A minibinder for ribose-5-phosphate isomerase A

The target is ribose-5-phosphate isomerase A from Neobacillus, an enzyme that interconverts ribose 5-phosphate and ribulose 5-phosphate. The sequence used here may represent only one domain.

Target sequence: MIVGLGTGSTVLFTITKLGKLVQQGLSIKGIPTSKQTEKLATEVGIPLVSFKEIDQIDVAIDGADEEKIN

The site comprises one face of a helix and the neighboring strands and loops, where aliphatic side chains lie among polar and charged ones. The binder is an 81-residue helical miniprotein that initially meets this surface with helices 3 and 4 and the loop between them.

Starting binder sequence: SMRLRRKVRRLIRAIRRYIRENPNDRRAVRRLRRTIRRFRRLLRNGEVTRQRILELVVLVLAIAPEDESFLDELMDIVEAP

All structures and outcomes described here come from calculation, not from measurement. Each variant is made from the best design so far, called the reference, and is compared with it. Swaps are always in the binder.

1. E55I replaces a helix 3 glutamate that rests against target M1. Predicted binding is essentially unchanged, and the starting design remains the reference. The isoleucine still touches M1, but the pose shifts: binder V58 and L61 gain contacts with target V59 and K17, respectively, while binder Q51 loses its hydrogen bond to the backbone of target S27. Gains and losses may roughly cancel.

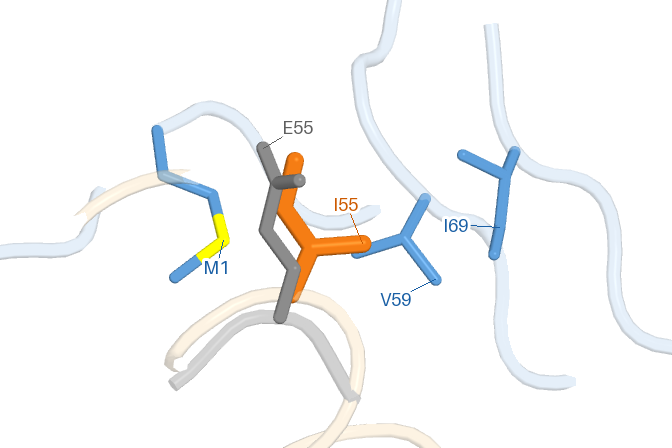
E55I beside target M1, V59 and I69, with the old binder laid onto the new pose, the old side chain in gray, the new one in orange and target residues in blue. Each close-up shows one of several predicted models, with close polar atoms joined by dashes; the text counts only contacts that most of the models share.

2. E55R, P65A, E66G and L71Q are made together. Binder E55 touches target M1, the loop residues P65 and E66 lie by target T10, and L71 in helix 4 leans on target K17. The calculation strongly disfavors the variant. No reliable binding geometry emerges. A looser loop or the loss of the hydrophobic leucine could contribute, but the swaps cannot be judged separately.

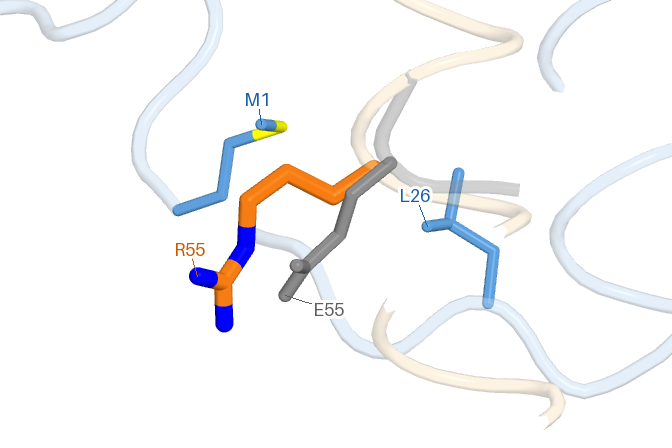
E55R near target M1 and L26, with the variant laid onto the earlier pose.

3. D72W puts tryptophan in place of the helix 4 aspartate that forms a salt bridge with target K17. This swap is predicted to weaken binding greatly, and the binder can no longer be placed with confidence. The likely cause is the loss of a charge partner for the lysine, the bulk of the indole ring, or both.

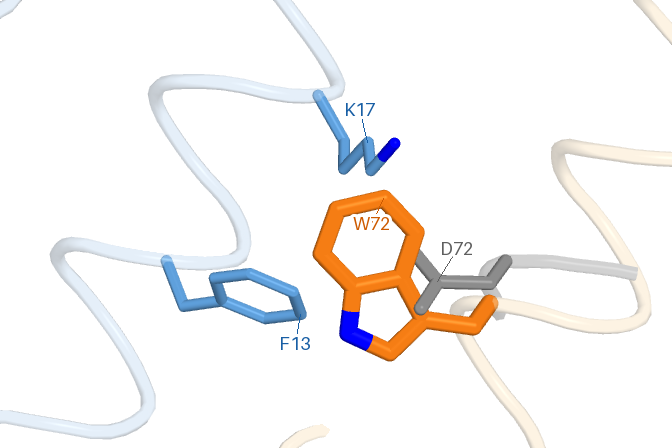
D72W with target F13 and K17.

4. P65Y alters the loop proline, which only grazes target T10, F13 and T14. The modelled interface neither improves nor deteriorates appreciably, and the swap is not kept. The tyrosine lies against target V11, T14, I61 and D62, with a backbone hydrogen bond to T14. Elsewhere binder L54 parts from target Q24 and G25, so the extra contact at the loop may come at the expense of helix 3.

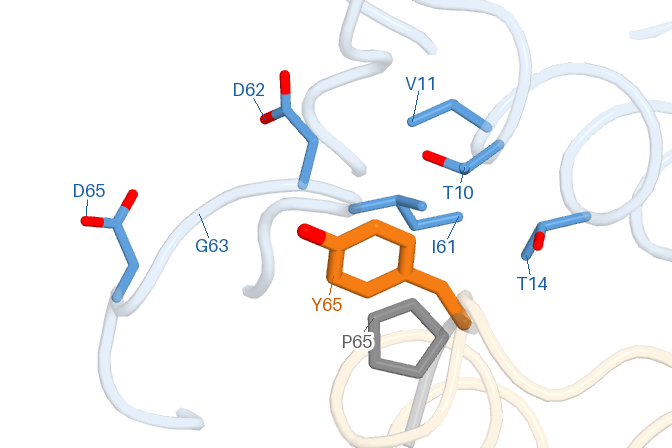
P65Y among target T10, V11, T14, I61 and D62.

5. V57T exchanges a methyl group for a hydroxyl on a helix 3 valine that contacts target L21. The change is predicted to destabilize the complex. Threonine finds no lasting partner, the pose shifts, and binder E55 comes close to the like charge of target D58. Since valine and threonine are nearly the same shape, polarity is the probable difficulty: a leucine side chain offers a hydroxyl no hydrogen bond.

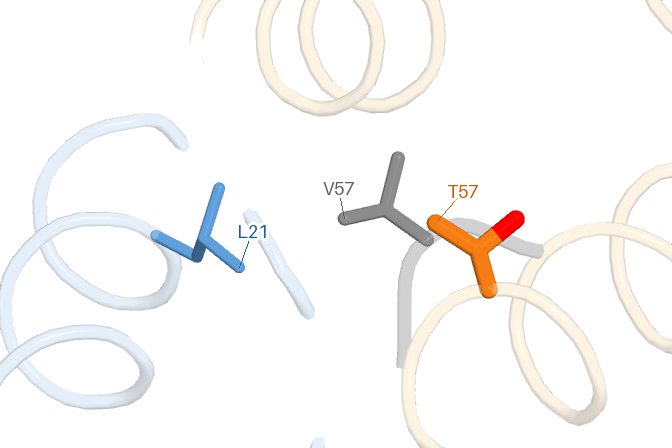
V57T and target L21.

6. V58K introduces lysine where a helix 3 valine nestles among target M1, L18 and L26. The modelled interface deteriorates severely, leaving no well-defined arrangement of the two proteins. Burying a charge among nonpolar groups strips it of water without compensation, which plausibly accounts for the result.

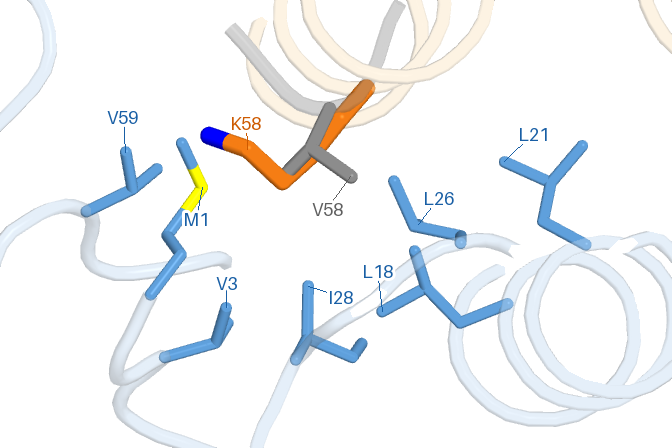
V58K amid target M1, V3, L18, L21 and L26.

7. V78N changes a valine near the end of helix 4 that touches target Q24. The swap is disfavored by the calculation. In a shifted pose, the asparagine hydrogen-bonds to the backbone of target G25 and touches target L26, while binder R27 and R30 form salt bridges with target D65. Binder Q51, however, releases target S27, and binder L54 leaves target Q24. The new polar contacts apparently do not repay the loss of the original fit.

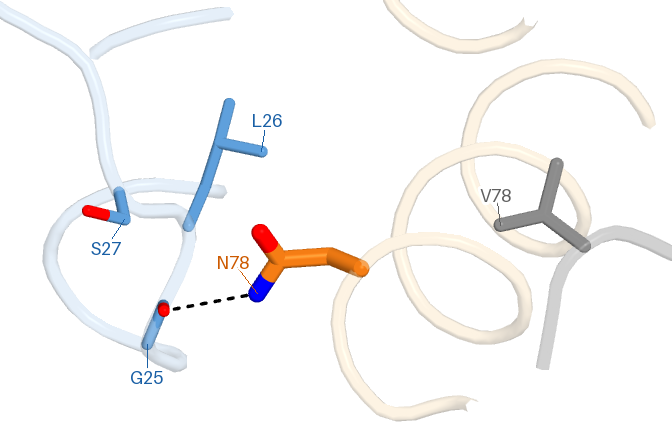
V78N by target G25, L26 and S27, with the old binder laid onto the new pose.

8. L54Y, V58A, L71Y and E79K span both contact helices. In helix 3, L54 covers target Q24, G25 and L26, and V58 meets target M1, L18 and L26; in helix 4, L71 and E79 touch target K17 and Q24, respectively. Binding is predicted to weaken sharply, and no dependable pose is found. Alanine may leave a cavity while the tyrosines crowd their neighbors, although no single swap can be blamed.

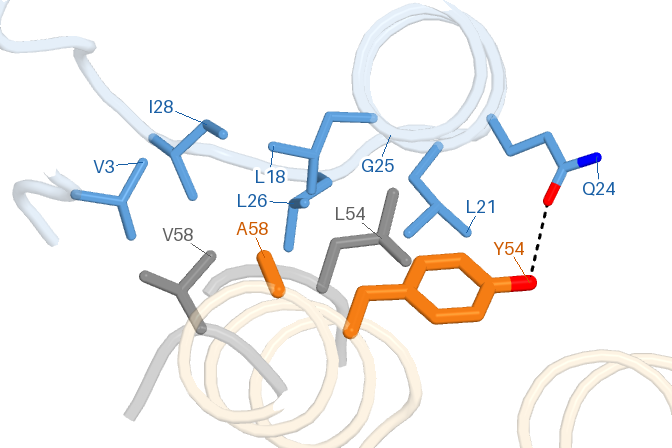
L54Y and V58A with target L18, L21, Q24, G25 and L26.

9. M2L, L59Y, P65A and E66K are combined. Binder M2 in helix 1 has no steady target contact, L59 in helix 3 touches target V59, and the loop residues P65 and E66 lie by target T10. The modelled interface improves, and this variant becomes the reference. Binder Y59 reaches both M1 and V59 of the target, A65 only brushes the surface, and L2 and K66 have no steady partner. Binder A62 gains target I61, although binder L54 and V57 lose some contact. Broader coverage by the aromatic ring may help, as may removing a negative charge near the acidic target loop at D65 to E67, but the credit belongs to the set.

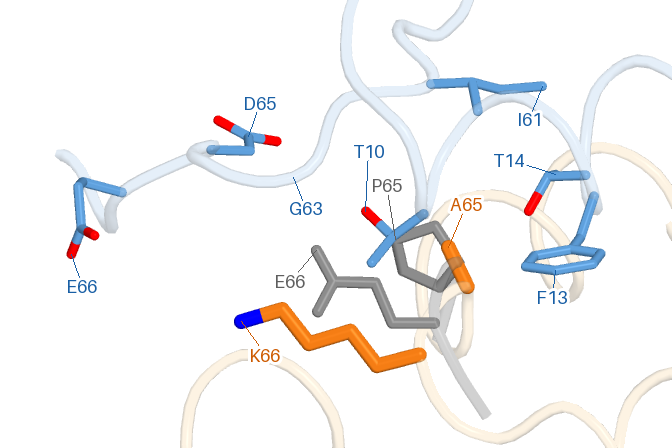
P65A and E66K near target T10, F13, T14, D65 and E66.

10. R50N, V58I, A62V and E79L are applied to the new reference. Binder R50 and E79 hydrogen-bond to target Q24, binder V58 sits among target M1, L18 and L26, and binder A62 touches target I61. The combination is predicted to destabilize the complex greatly. N50 now bonds to the backbone of target Q24, and L79 touches that residue without a hydrogen bond. V62 retains target I61, whereas I58 loses target M1. Larger branched side chains may fit poorly under helix 3, but these modest contact changes do not fully explain so large an effect.

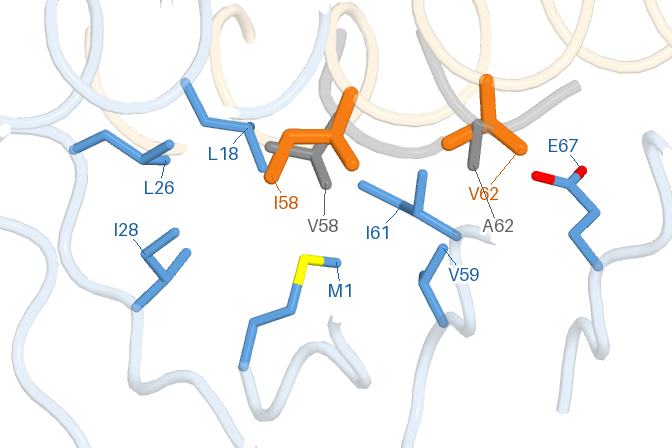
V58I and A62V facing target M1, L18, L26, V59 and I61.

11. M75W enlarges a helix 4 methionine that lies against target K17, K20 and L21. The swap is heavily disfavored by the calculation. Tryptophan keeps the same neighbors, yet binder V58 loses target L18 and binder A62 loses target I61. The rigid ring probably acts as a wedge, easing helix 3 away from its hydrophobic partners.

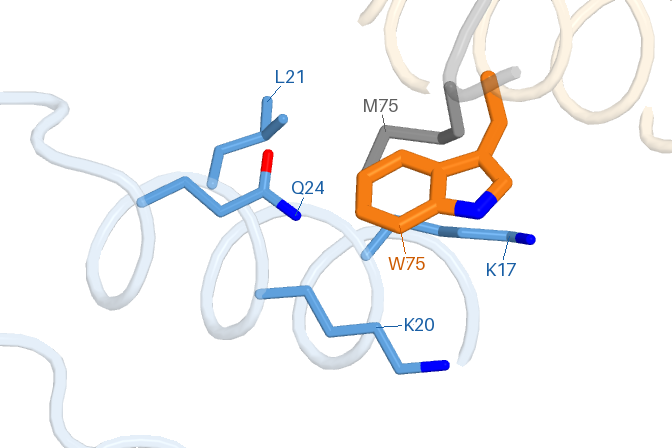
M75W with target K17, K20, L21 and Q24.

12. Y59V shortens the helix 3 tyrosine that spans target M1 and V59. The predicted stability of the complex hardly changes, and the reference keeps its tyrosine. The valine touches target I69 instead, and binder E79 gains a salt bridge with target K20. An aromatic ring thus seems dispensable when a smaller hydrophobic group can find a partner nearby.

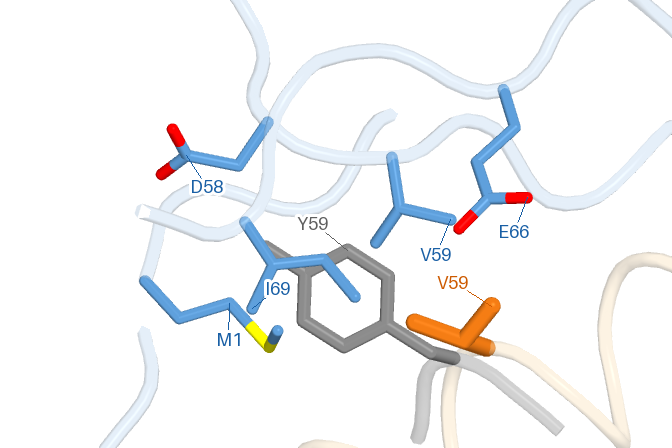
Y59V near target M1, D58, V59 and I69.

13. R30N removes the charge of a helix 2 arginine that has no persistent contact with the target. The calculation shows no clear preference, so arginine stays. Asparagine also fails to engage the target, as expected if this position lies outside the working interface.

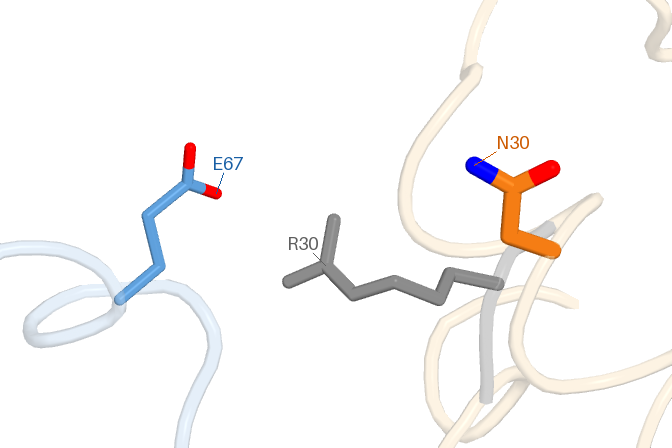
R30N and target E67.

14. D25N converts an aspartate to its amide in the loop before helix 2, where it has no steady target contact. The swap is predicted to strengthen binding and is carried forward. The asparagine only skims target E66 and K68, so direct contact explains little. A reasonable inference is that neutralizing the aspartate eases longer-range repulsion from target D65, E66 and E67.

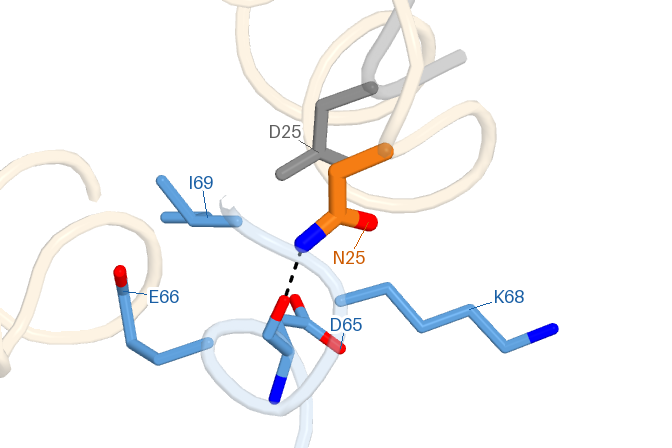
D25N near target D65, E66, K68 and I69.

15. K66R exchanges one basic residue for another in the loop between helices 3 and 4, where the lysine of the current reference touches target T10. Predicted binding stays about the same, and lysine is retained. Arginine keeps T10 and extends to target G63 and E66, with a backbone hydrogen bond to the latter. These additions may be offset by the cost of ordering a flexible, well-hydrated side chain.

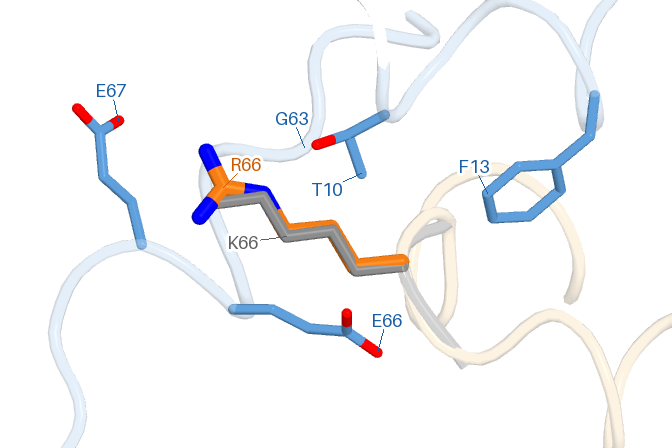
K66R with target T10, F13, G63, E66 and E67.

16. K66I replaces the same lysine, beside target T10, with a branched hydrocarbon. The modelled interface deteriorates. Isoleucine makes only glancing contact with target F13; binder A65 loses a backbone hydrogen bond to target T14, and binder V58 loses target V3, despite some gains elsewhere. Taken with the arginine variant, this suggests that the loop is better served by a long polar side chain, perhaps a positive one given the target's nearby acids.

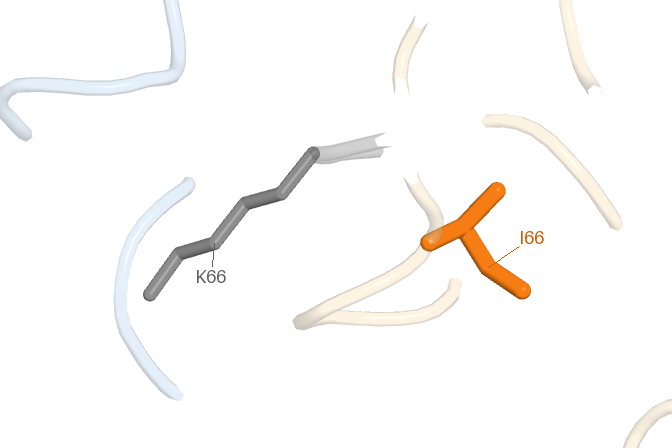
K66I, with the old binder laid onto the new pose and no target residue close enough to be drawn.

17. Y59E places a carboxylate where the binder's tyrosine covers target M1 and V59. The swap is predicted to weaken binding. Glutamate scarcely reaches target V59 and no longer touches M1. Because valine is tolerated here, the penalty probably reflects lost hydrophobic contact more than the missing ring, and repulsion from target D58 may add to it.

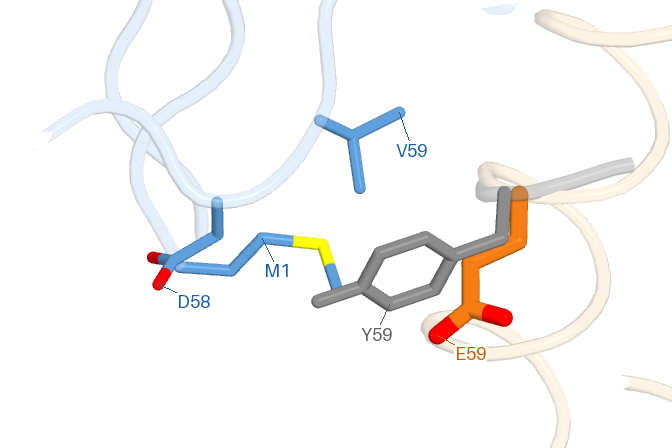
Y59E beside target M1, D58 and V59.

18. M75I substitutes a compact, branched residue for the helix 4 methionine against target K17, K20 and L21. The calculation favors this variant, which becomes the reference. Isoleucine preserves those contacts, while binder L61 gains target K17 and L21 and binder L54 gains target G25. In contrast to tryptophan, the shorter side chain appears to let helix 3 settle closer to the target.

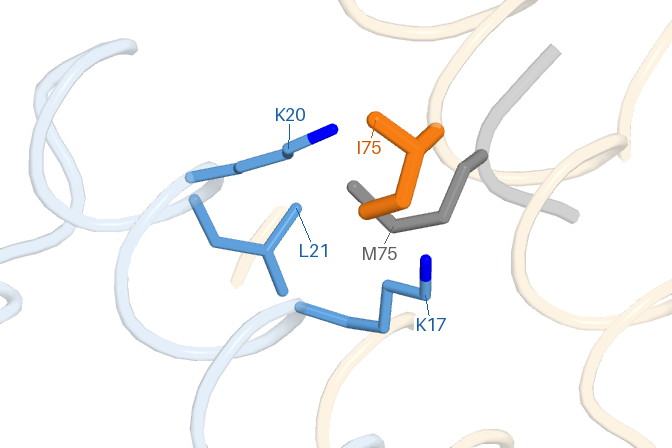
M75I with target K17, K20 and L21.

19. R50M, L54F, E68D and E79D are introduced together. In helix 3, R50 grazes target Q24 and L54 covers target Q24, G25 and L26. In helix 4, E68 touches target F13 and pairs with target K17, and E79 touches target Q24. The set is predicted to destabilize the complex and is not kept. M50 has no steady partner, D68 keeps the salt bridge but loses target F13, and D79 stays on target Q24. F54 reaches target L21, while binder V57 and L61 both lose it. The phenyl ring may displace its neighbors, though its effect is not isolated from the other swaps.

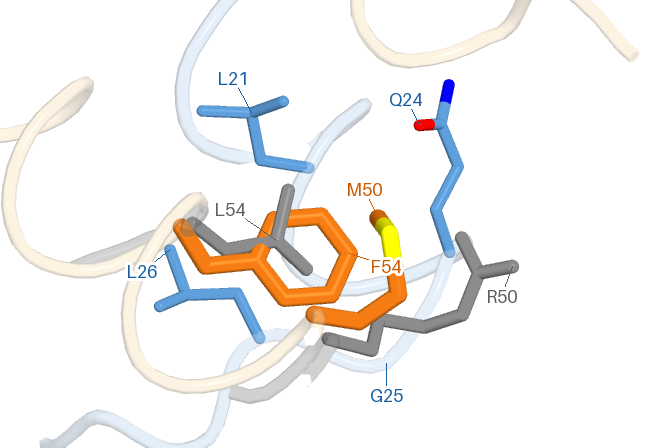
L54F and R50M near target L21, Q24, G25 and L26.

The best design overall is variant 18, which carries M2L, D25N, L59Y, P65A, E66K and M75I. The calculation favors it strongly over the starting design and models its interface with confidence.

Final binder sequence: SLRLRRKVRRLIRAIRRYIRENPNNRRAVRRLRRTIRRFRRLLRNGEVTRQRILELVVYVLAIAAKDESFLDELIDIVEAP

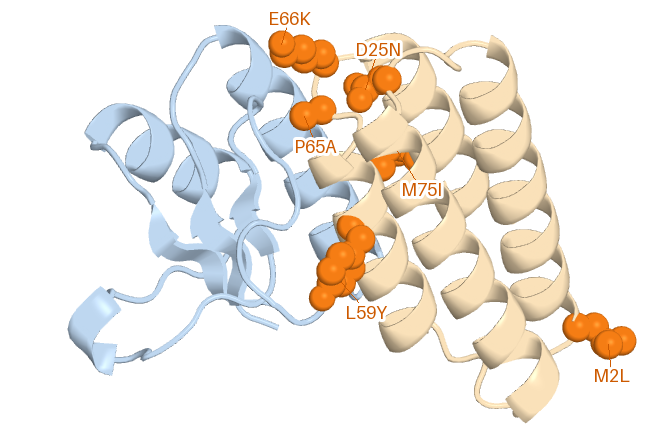
The whole final complex, with the target in pale blue, the binder in pale orange and the side chains that differ from the start as orange spheres.

Against this target, the predictions favor a closely fitted hydrophobic face on helix 3. Binder L54, V57, V58 and L61 together cover target M1, L18, L21 and L26, and a hydroxyl at position 57 or, above all, a lysine at 58 is disfavored. Binder position 59 accepts tyrosine or valine more readily than glutamate. At the edge of this face, binder Q51 hydrogen-bonds to the backbone of target S27.

On helix 4, the preferred design pairs E68 and D72 with target K17 and lays L71 against target F13 and T14. Binder position 75 does best with a compact hydrophobic residue, isoleucine ahead of methionine, and position 78 prefers valine to asparagine. Tryptophan at either 72 or 75 carries a large predicted penalty.

Near the target's acidic loop, the predictions favor neutral asparagine over aspartate at binder position 25, and lysine or arginine over isoleucine at 66. Throughout the site, extra local contacts are a poor guide by themselves: the modelled interface tends to gain nothing, or to deteriorate, when added bulk or polarity disturbs the seating of helix 3.